# Nanobody replacements against a response regulator transcription factor

The target was a response regulator transcription factor from a Paceibacterota bacterium, possibly a single domain of it.

Target sequence: MKKIMIIEDDKELQEMYKINFELAGYKVFQEMDGLEGISTIVDKKPDVILLDINMPNMDGFEFLKVMKNNTSINIPVIVCSDMSDKKTYDKSIEAGAISFLLKVDYSGKELVEKVDRIIKGIDL

Starting nanobody, numbered sequentially along the chain: DVQLQASGGGSVQAGGSLRLSCVASQNIDKLLFMGWYRQVPGSQRERVALIYDGYIKYAGSVEGRFTISRDNAKNSIYLQMNNLKPEDSAVYYCRAVDGEVYWGQGTQVTVSS

The two are predicted to dock like this:
Amino acid sequence: MKKIMIIEDDKELQEMYKINFELAGYKVFQEMDGLEGISTIVDKKPDVILLDINMPNMDGFEFLKVMKNNTSINIPVIVCSDMSDKKTYDKSIEAGAISFLLKVDYSGKELVEKVDRIIKGIDL
Amino acid sequence: DVQLQASGGGSVQAGGSLRLSCVASQNIDKLLFMGWYRQVPGSQRERVALIYDGYIKYAGSVEGRFTISRDNAKNSIYLQMNNLKPEDSAVYYCRAVDGEVYWGQGTQVTVSS
Repeated sequence: MKKIMIIEDDKELQEMYKINFELAGYKVFQEMDGLEGISTIVDKKPDVILLDINMPNMDGFEFLKVMKNNTSINIPVIVCSDMSDKKTYDKSIEAGAISFLLKVDYSGKELVEKVDRIIKGIDL
Repeated sequence: DVQLQASGGGSVQAGGSLRLSCVASQNIDKLLFMGWYRQVPGSQRERVALIYDGYIKYAGSVEGRFTISRDNAKNSIYLQMNNLKPEDSAVYYCRAVDGEVYWGQGTQVTVSS
């Protein structure tokens, strides 16, 4: 069973993601900001992290920076963001995200399929 | 590999205050994060307060009453607990992470009505 951690402050999105990933057979862990995410990664040991950038307290960029600086934690991070500008994309990839997805481009089911293909090494 | 020693627990009347301390055996500015957790018998440990660099988060039940702080020179974090309530009674643990998870031994807090 693949394990995904979803770090996202929007409760409605969290519920939609949970439903769709669980239907696809994932174990889903949910955290509301980057600091909560950091506090549980070592315990939950997810196979992949789906990360929003714009969050209160510790945002997604700072989360990525923490992950990049801690070489003993090697969990792939996929950014899924409302923010479409090139600066956000470049900063996410530079900070170590393996992929960058726009929320507008994917339904819940489409997002799950995309994440699954990325993990399998089929997509970028 | 990291040793954590928590202290400062005790018994207090509702409305009172306590200050918990947690001393680490090594330089805490190299740890990923630290935090305070608590456990009532028969329940899972719950997050009380987290600190990383300048980032802090509290459990909703303690926000406004508890304050986490750190002193890198003393390799310590603290939890100032004000306006204590009977439901705050628990064993309090400090936790640290640097890729591995470390727990301190607990310190008992008992708040009587």

The structures and binding effects described here, however plausible, were computed and not measured.

## Across the three CDRs

With L32Q, I56Y and R95Y together, the binder was predicted to hold the target far more loosely than the starting sequence did. In CDR1, L32 had rested against target I38 and V66, while I56 in CDR2 had made a backbone hydrogen bond to target N57. In CDR3, R95 had hydrogen-bonded to the backbone of target S39 and formed a salt bridge with D43. Losing that charge pair may have been costly, but the mutant could not be placed reliably, and no single replacement could be blamed.

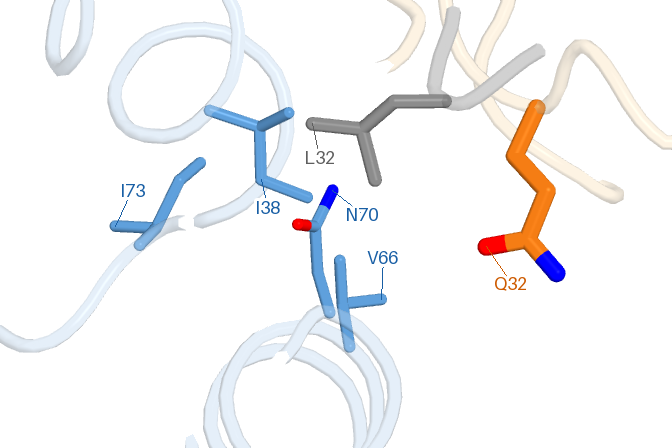
L32Q, with the mutant laid onto the earlier pose, showing the old side chain in gray, the new one in orange and target I38, V66, N70 and I73 in blue. These views use one predicted model apiece and draw its polar contacts as dashes; the text counts only contacts that most of the models share.

Predicted affinity after I56N was essentially unaltered. The hydrogen bond to target N57 survived, as one would expect of a main-chain interaction, although binder F33 lost its contact with target I38. The parent sequence was kept.

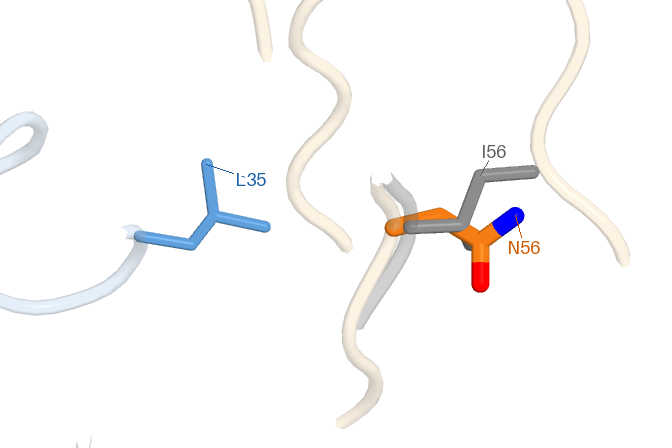
I56N beside target L35.

The complex bearing G99S was computed to be tighter, and this mutant became the parent sequence. The CDR3 glycine had grazed target V42, N70 and S72, and serine grazed only V42 and S72. Elsewhere, binder L50 gained packing against target E36 and binder V101 against D43, while F33 left I38. Serine restricts a backbone more than glycine does, so the benefit may have come indirectly, through how the loop sat.

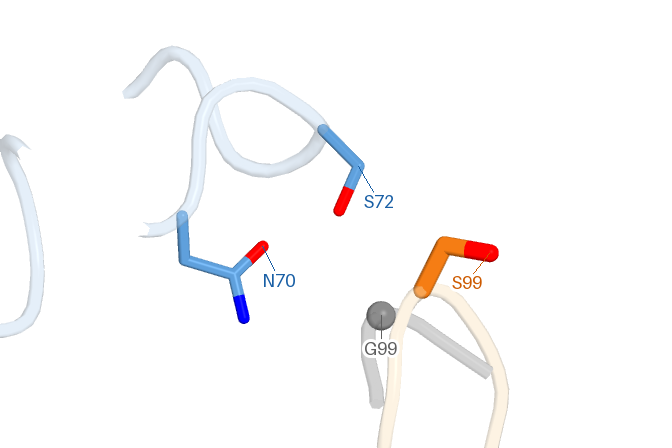
G99S with target N70 and S72.

## CDR2 and neighbouring position 33

Introducing Y55H lowered predicted binding sharply, and it was not kept. The CDR2 tyrosine had lain against target N57 and M58, in a loop, and E62, in a helix. Histidine still packed against N57 and M58 and added hydrogen bonds to N57 and E62. Those contacts looked reasonable and did not explain so large a loss.

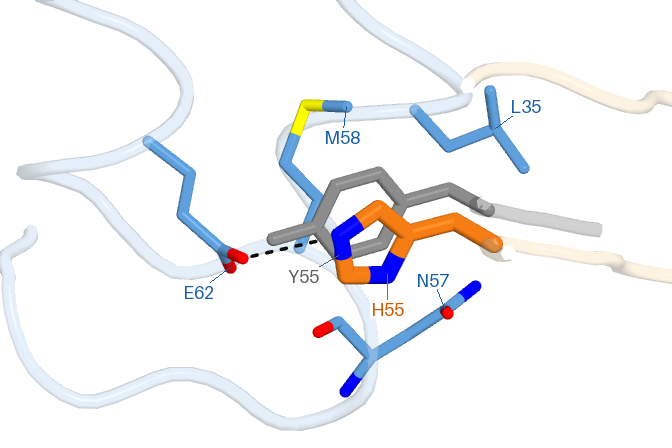
Y55H with target L35, N57, M58 and E62.

The I51V mutant had a computed affinity similar to that of the parent sequence, which stayed in place. Either CDR2 side chain only skimmed target L35, so removing a methyl group probably mattered little. Binder F33 picked up a contact with L35, to no evident benefit.

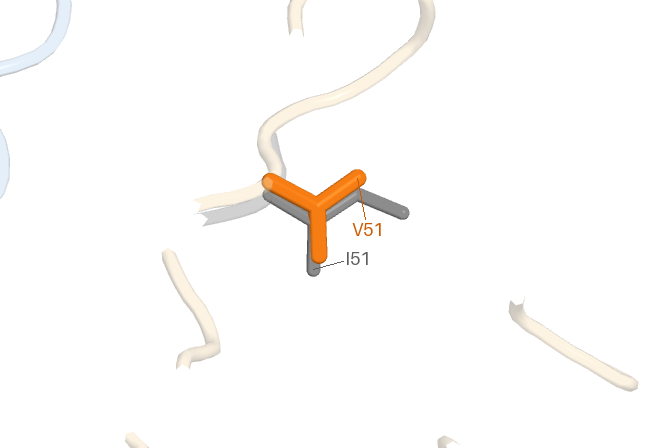
I51V, with no target residue close enough to be drawn.

The F33Y replacement seemed to hurt predicted binding and was dropped. In CDR1, phenylalanine had packed against target S39. Tyrosine also reached I38 and hydrogen-bonded to the S39 backbone. Perhaps the longer ring fitted awkwardly against this helix, but the contacts themselves showed no penalty.

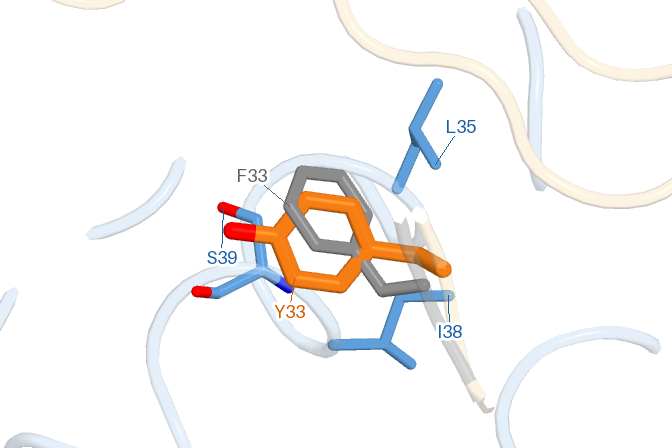
F33Y with target L35, I38 and S39.

After F33V, D53S and Y55H together, the binder was predicted to grip the target more tightly, and all three entered the parent sequence. Where F33 had met only target S39, the compact valine nestled against L35, I38 and S39. Neither aspartate nor serine at CDR2 position 53 made a lasting contact, though losing a negative charge might have suited this acidic face. H55 again packed against target N57 and M58 and hydrogen-bonded to N57 and E62. Since Y55H alone had fared so badly, its effect apparently depended on its companions, whose shares could not be separated.

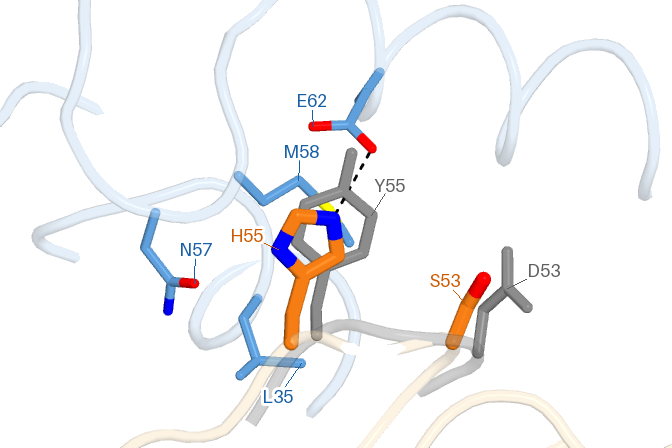
Y55H and D53S with target L35, N57, M58 and E62.

Predicted affinity for the combination of L32K, Y52F and E100R was severely compromised, and the mutant was discarded. Binder L32 had packed against target I38, Y52 in CDR2 against M58 and V66, and E100 in CDR3 had only brushed V42. Lysine would be a poor partner for isoleucine, but with no dependable model of the complex, that remained a guess.

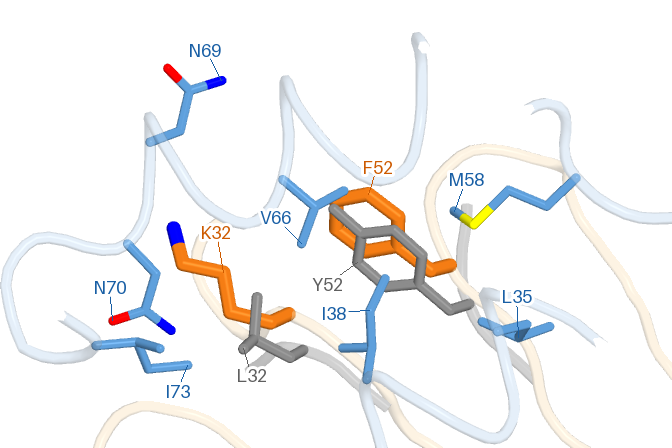
Y52F and L32K with target L35, I38, M58, V66, N69, N70 and I73.

The complex with Y52N was modelled as tighter, so the asparagine was carried forward. It gave up the tyrosine's contacts with target M58 and V66 and packed against L35, which binder H55 now reached as well. An aromatic ring was evidently dispensable here, and the shorter side chain may have let CDR2 settle against L35.

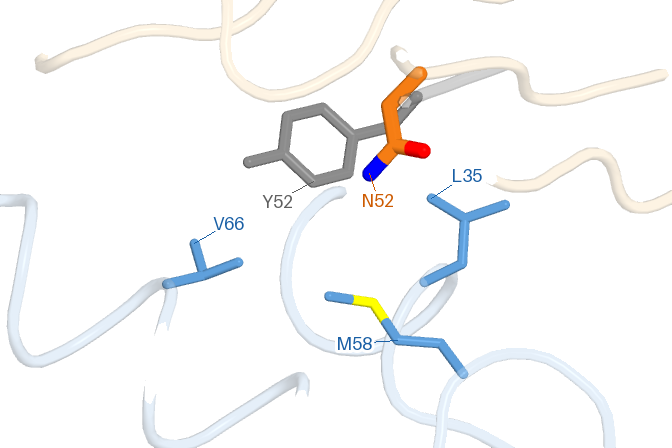
Y52N with target L35, M58 and V66.

Introducing I56W left predicted binding intact and was not adopted. Even this bulky ring added no packing, and the backbone hydrogen bond to target N57 persisted, suggesting that the side chain lay mostly clear of the interface.

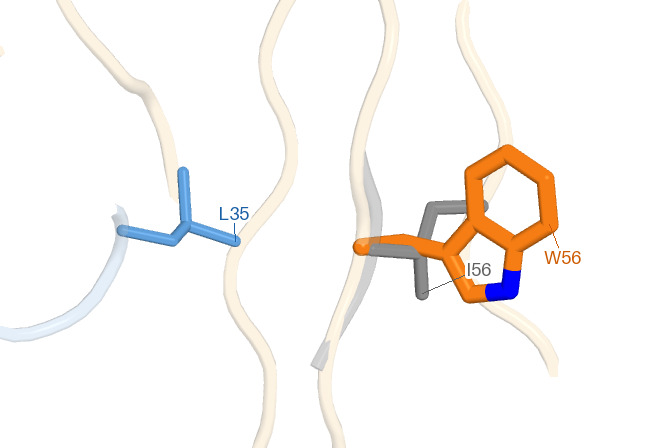
I56W beside target L35.

The mutant carrying L50P, N52R and E100Y had a far lower computed affinity, and the parent sequence stood. In CDR2, L50 had lain across target L35, E36 and S39, and N52 against L35, while binder E100 had been at the fringe of V42. No trustworthy binding arrangement emerged. Proline could have distorted the backbone, or arginine crowded L35, but neither was tested alone.

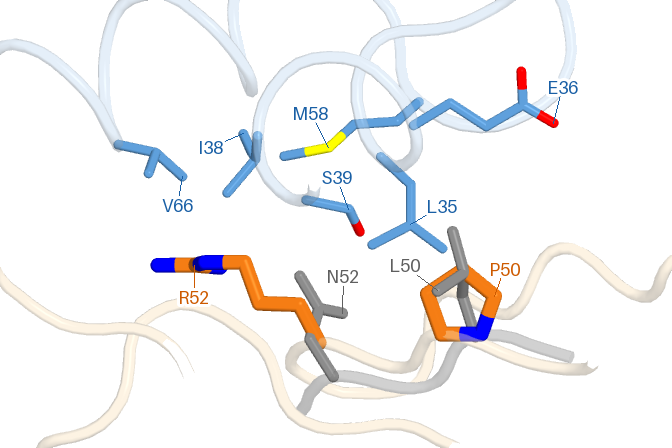
N52R and L50P with target L35, E36, I38, S39, M58 and V66.

The G54K replacement seemed to help predicted binding and joined the parent sequence. The CDR2 glycine had made no persistent contact, whereas lysine just reached target E62. No salt bridge was seen, so a looser attraction to the acidic surface was a plausible explanation.

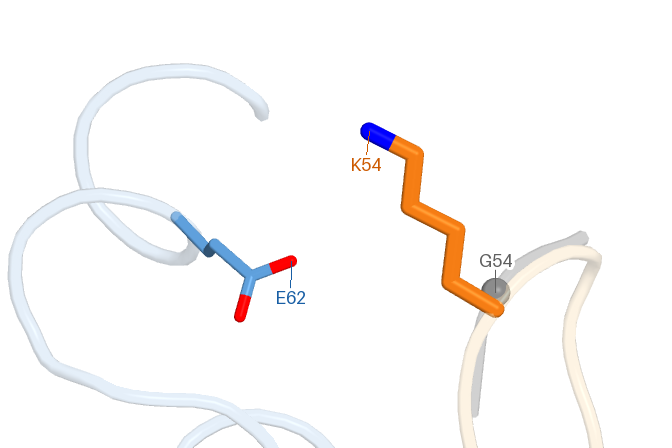
G54K with target E62.

## The CDR3 edge and the central helix

After D98N, the binder was expected to hold the target about as tightly as the parent sequence, which was retained. Both CDR3 side chains made only glancing contact with target V42 and I73, so the charge at this edge appeared unimportant.

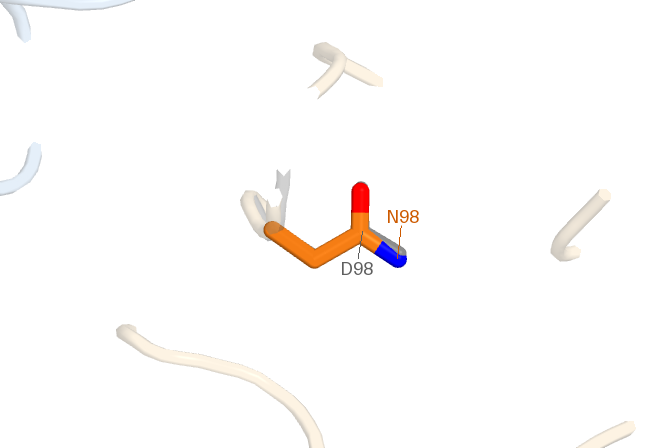
D98N, with no target residue near enough to be shown.

Predicted affinity was also unaltered by I56V, and isoleucine stayed. Like asparagine and tryptophan, valine preserved the backbone hydrogen bond to target N57, again suggesting that this position worked through its main chain.

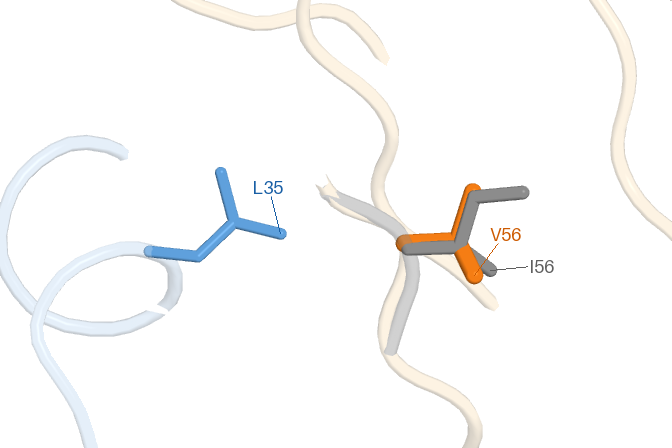
I56V beside target L35.

The complex bearing L50N was predicted to be looser, so leucine remained. Asparagine still packed against target L35 but no longer against E36 or S39, and hydrogen-bonded to E36 instead. Binder R47, in the framework, lost its hydrogen bond to S39, binder K57 exchanged its salt bridge with E36 for simple packing, and binder L32 left target N70. Leucine's nonpolar bulk had probably covered the helix while keeping the neighbouring polar pairs aligned.

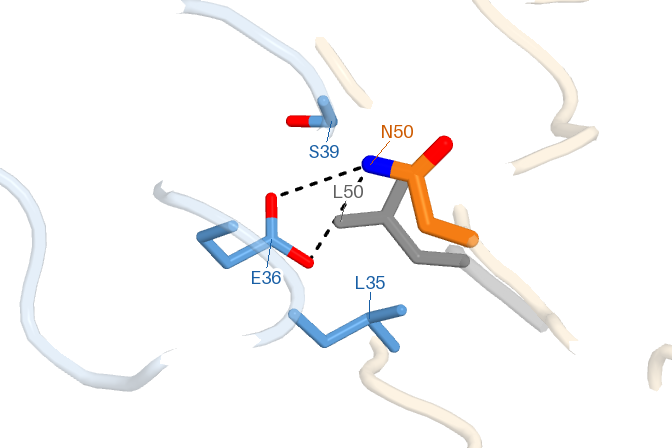
L50N with target L35, E36 and S39.

Introducing K30S, H55Y and K57R together left computed binding much as it was, and none was kept. CDR1 position 30 stayed off the target. Y55 packed against target L35, N57, M58 and E62 as histidine had, without the hydrogen bonds. In CDR2, R57 preserved the lysine's salt bridges to target D33 and E36 and also packed against both, while binder K54 gained a salt bridge to E62. Either base seemed workable at 57, although gains and losses could have cancelled.

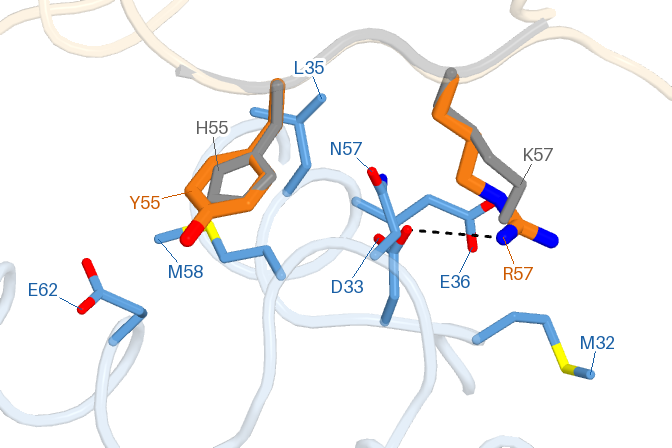
H55Y and K57R with target M32, D33, L35, E36, N57, M58 and E62.

The mutant combining L32V, L50S and D98S had a much lower predicted affinity and was set aside. V32 kept the leucine's contact with target N70 and added I38, and S98 remained peripheral. S50, however, retained only target L35, losing E36 and S39. Binder R47 lost its hydrogen bond to S39, and binder K57 now merely packed against D33 and E36, without salt bridges. A new hydrogen bond from binder H55 to the target N57 backbone did not compensate. The resemblance to L50N pointed to position 50, without proving it responsible.

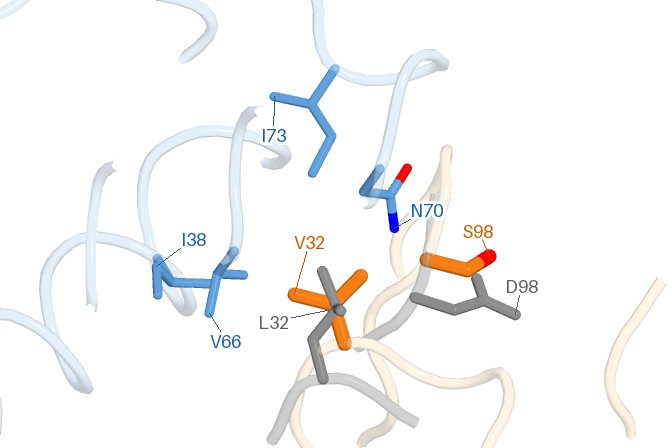
L32V and D98S with target I38, V66, N70 and I73.

## The whole interface

The best design was the mutant that gained G54K, on top of F33V, Y52N, D53S, Y55H and G99S. It had a confidently modelled interface and was predicted to bind far better than the starting nanobody.

Final sequence: DVQLQASGGGSVQAGGSLRLSCVASQNIDKLLVMGWYRQVPGSQRERVALINSKHIKYAGSVEGRFTISRDNAKNSIYLQMNNLKPEDSAVYYCRAVDSEVYWGQGTQVTVSS

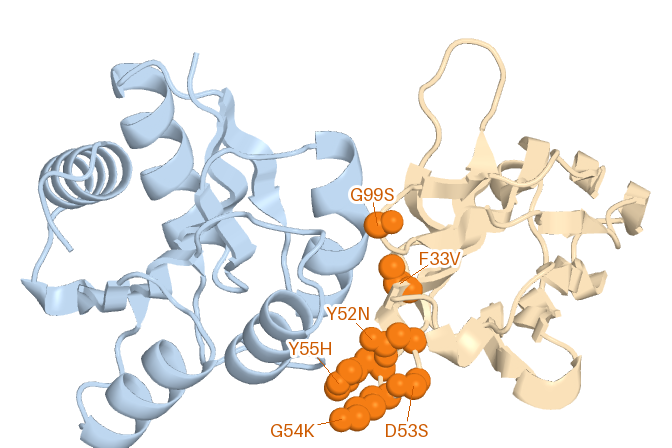
The final complex, with the target in pale blue, the binder in pale orange and side chains that differ from the start as orange spheres.

The predictions favored close packing on the target helix running from L35 to D43. Binder position 50 did best with nonpolar leucine, while a compact asparagine at 52 met L35 and valine at 33, adopted within a group, met I38 and S39. Binder V97 and V101 covered target V42.

Around that core, the models paired basic binder residues with target acids: R47 with E31 and E36, K57 with D33 and E36, and R95 with D43. These pairings were not tested individually, though adding lysine at 54, near target E62, was favored on its own. Binder position 55 needed a ring, as far as was tested, against target N57, M58 and E62, with the choice of histidine or tyrosine depending on its neighbours. Position 56 supplied a backbone hydrogen bond and tolerated varied side chains.

The predictions argued against small polar residues at binder position 50, tyrosine at 33, and Y55H without its accompanying replacements. They also gave little reason to count on extra hydrogen bonds, since several mutants gained them and still lost predicted affinity.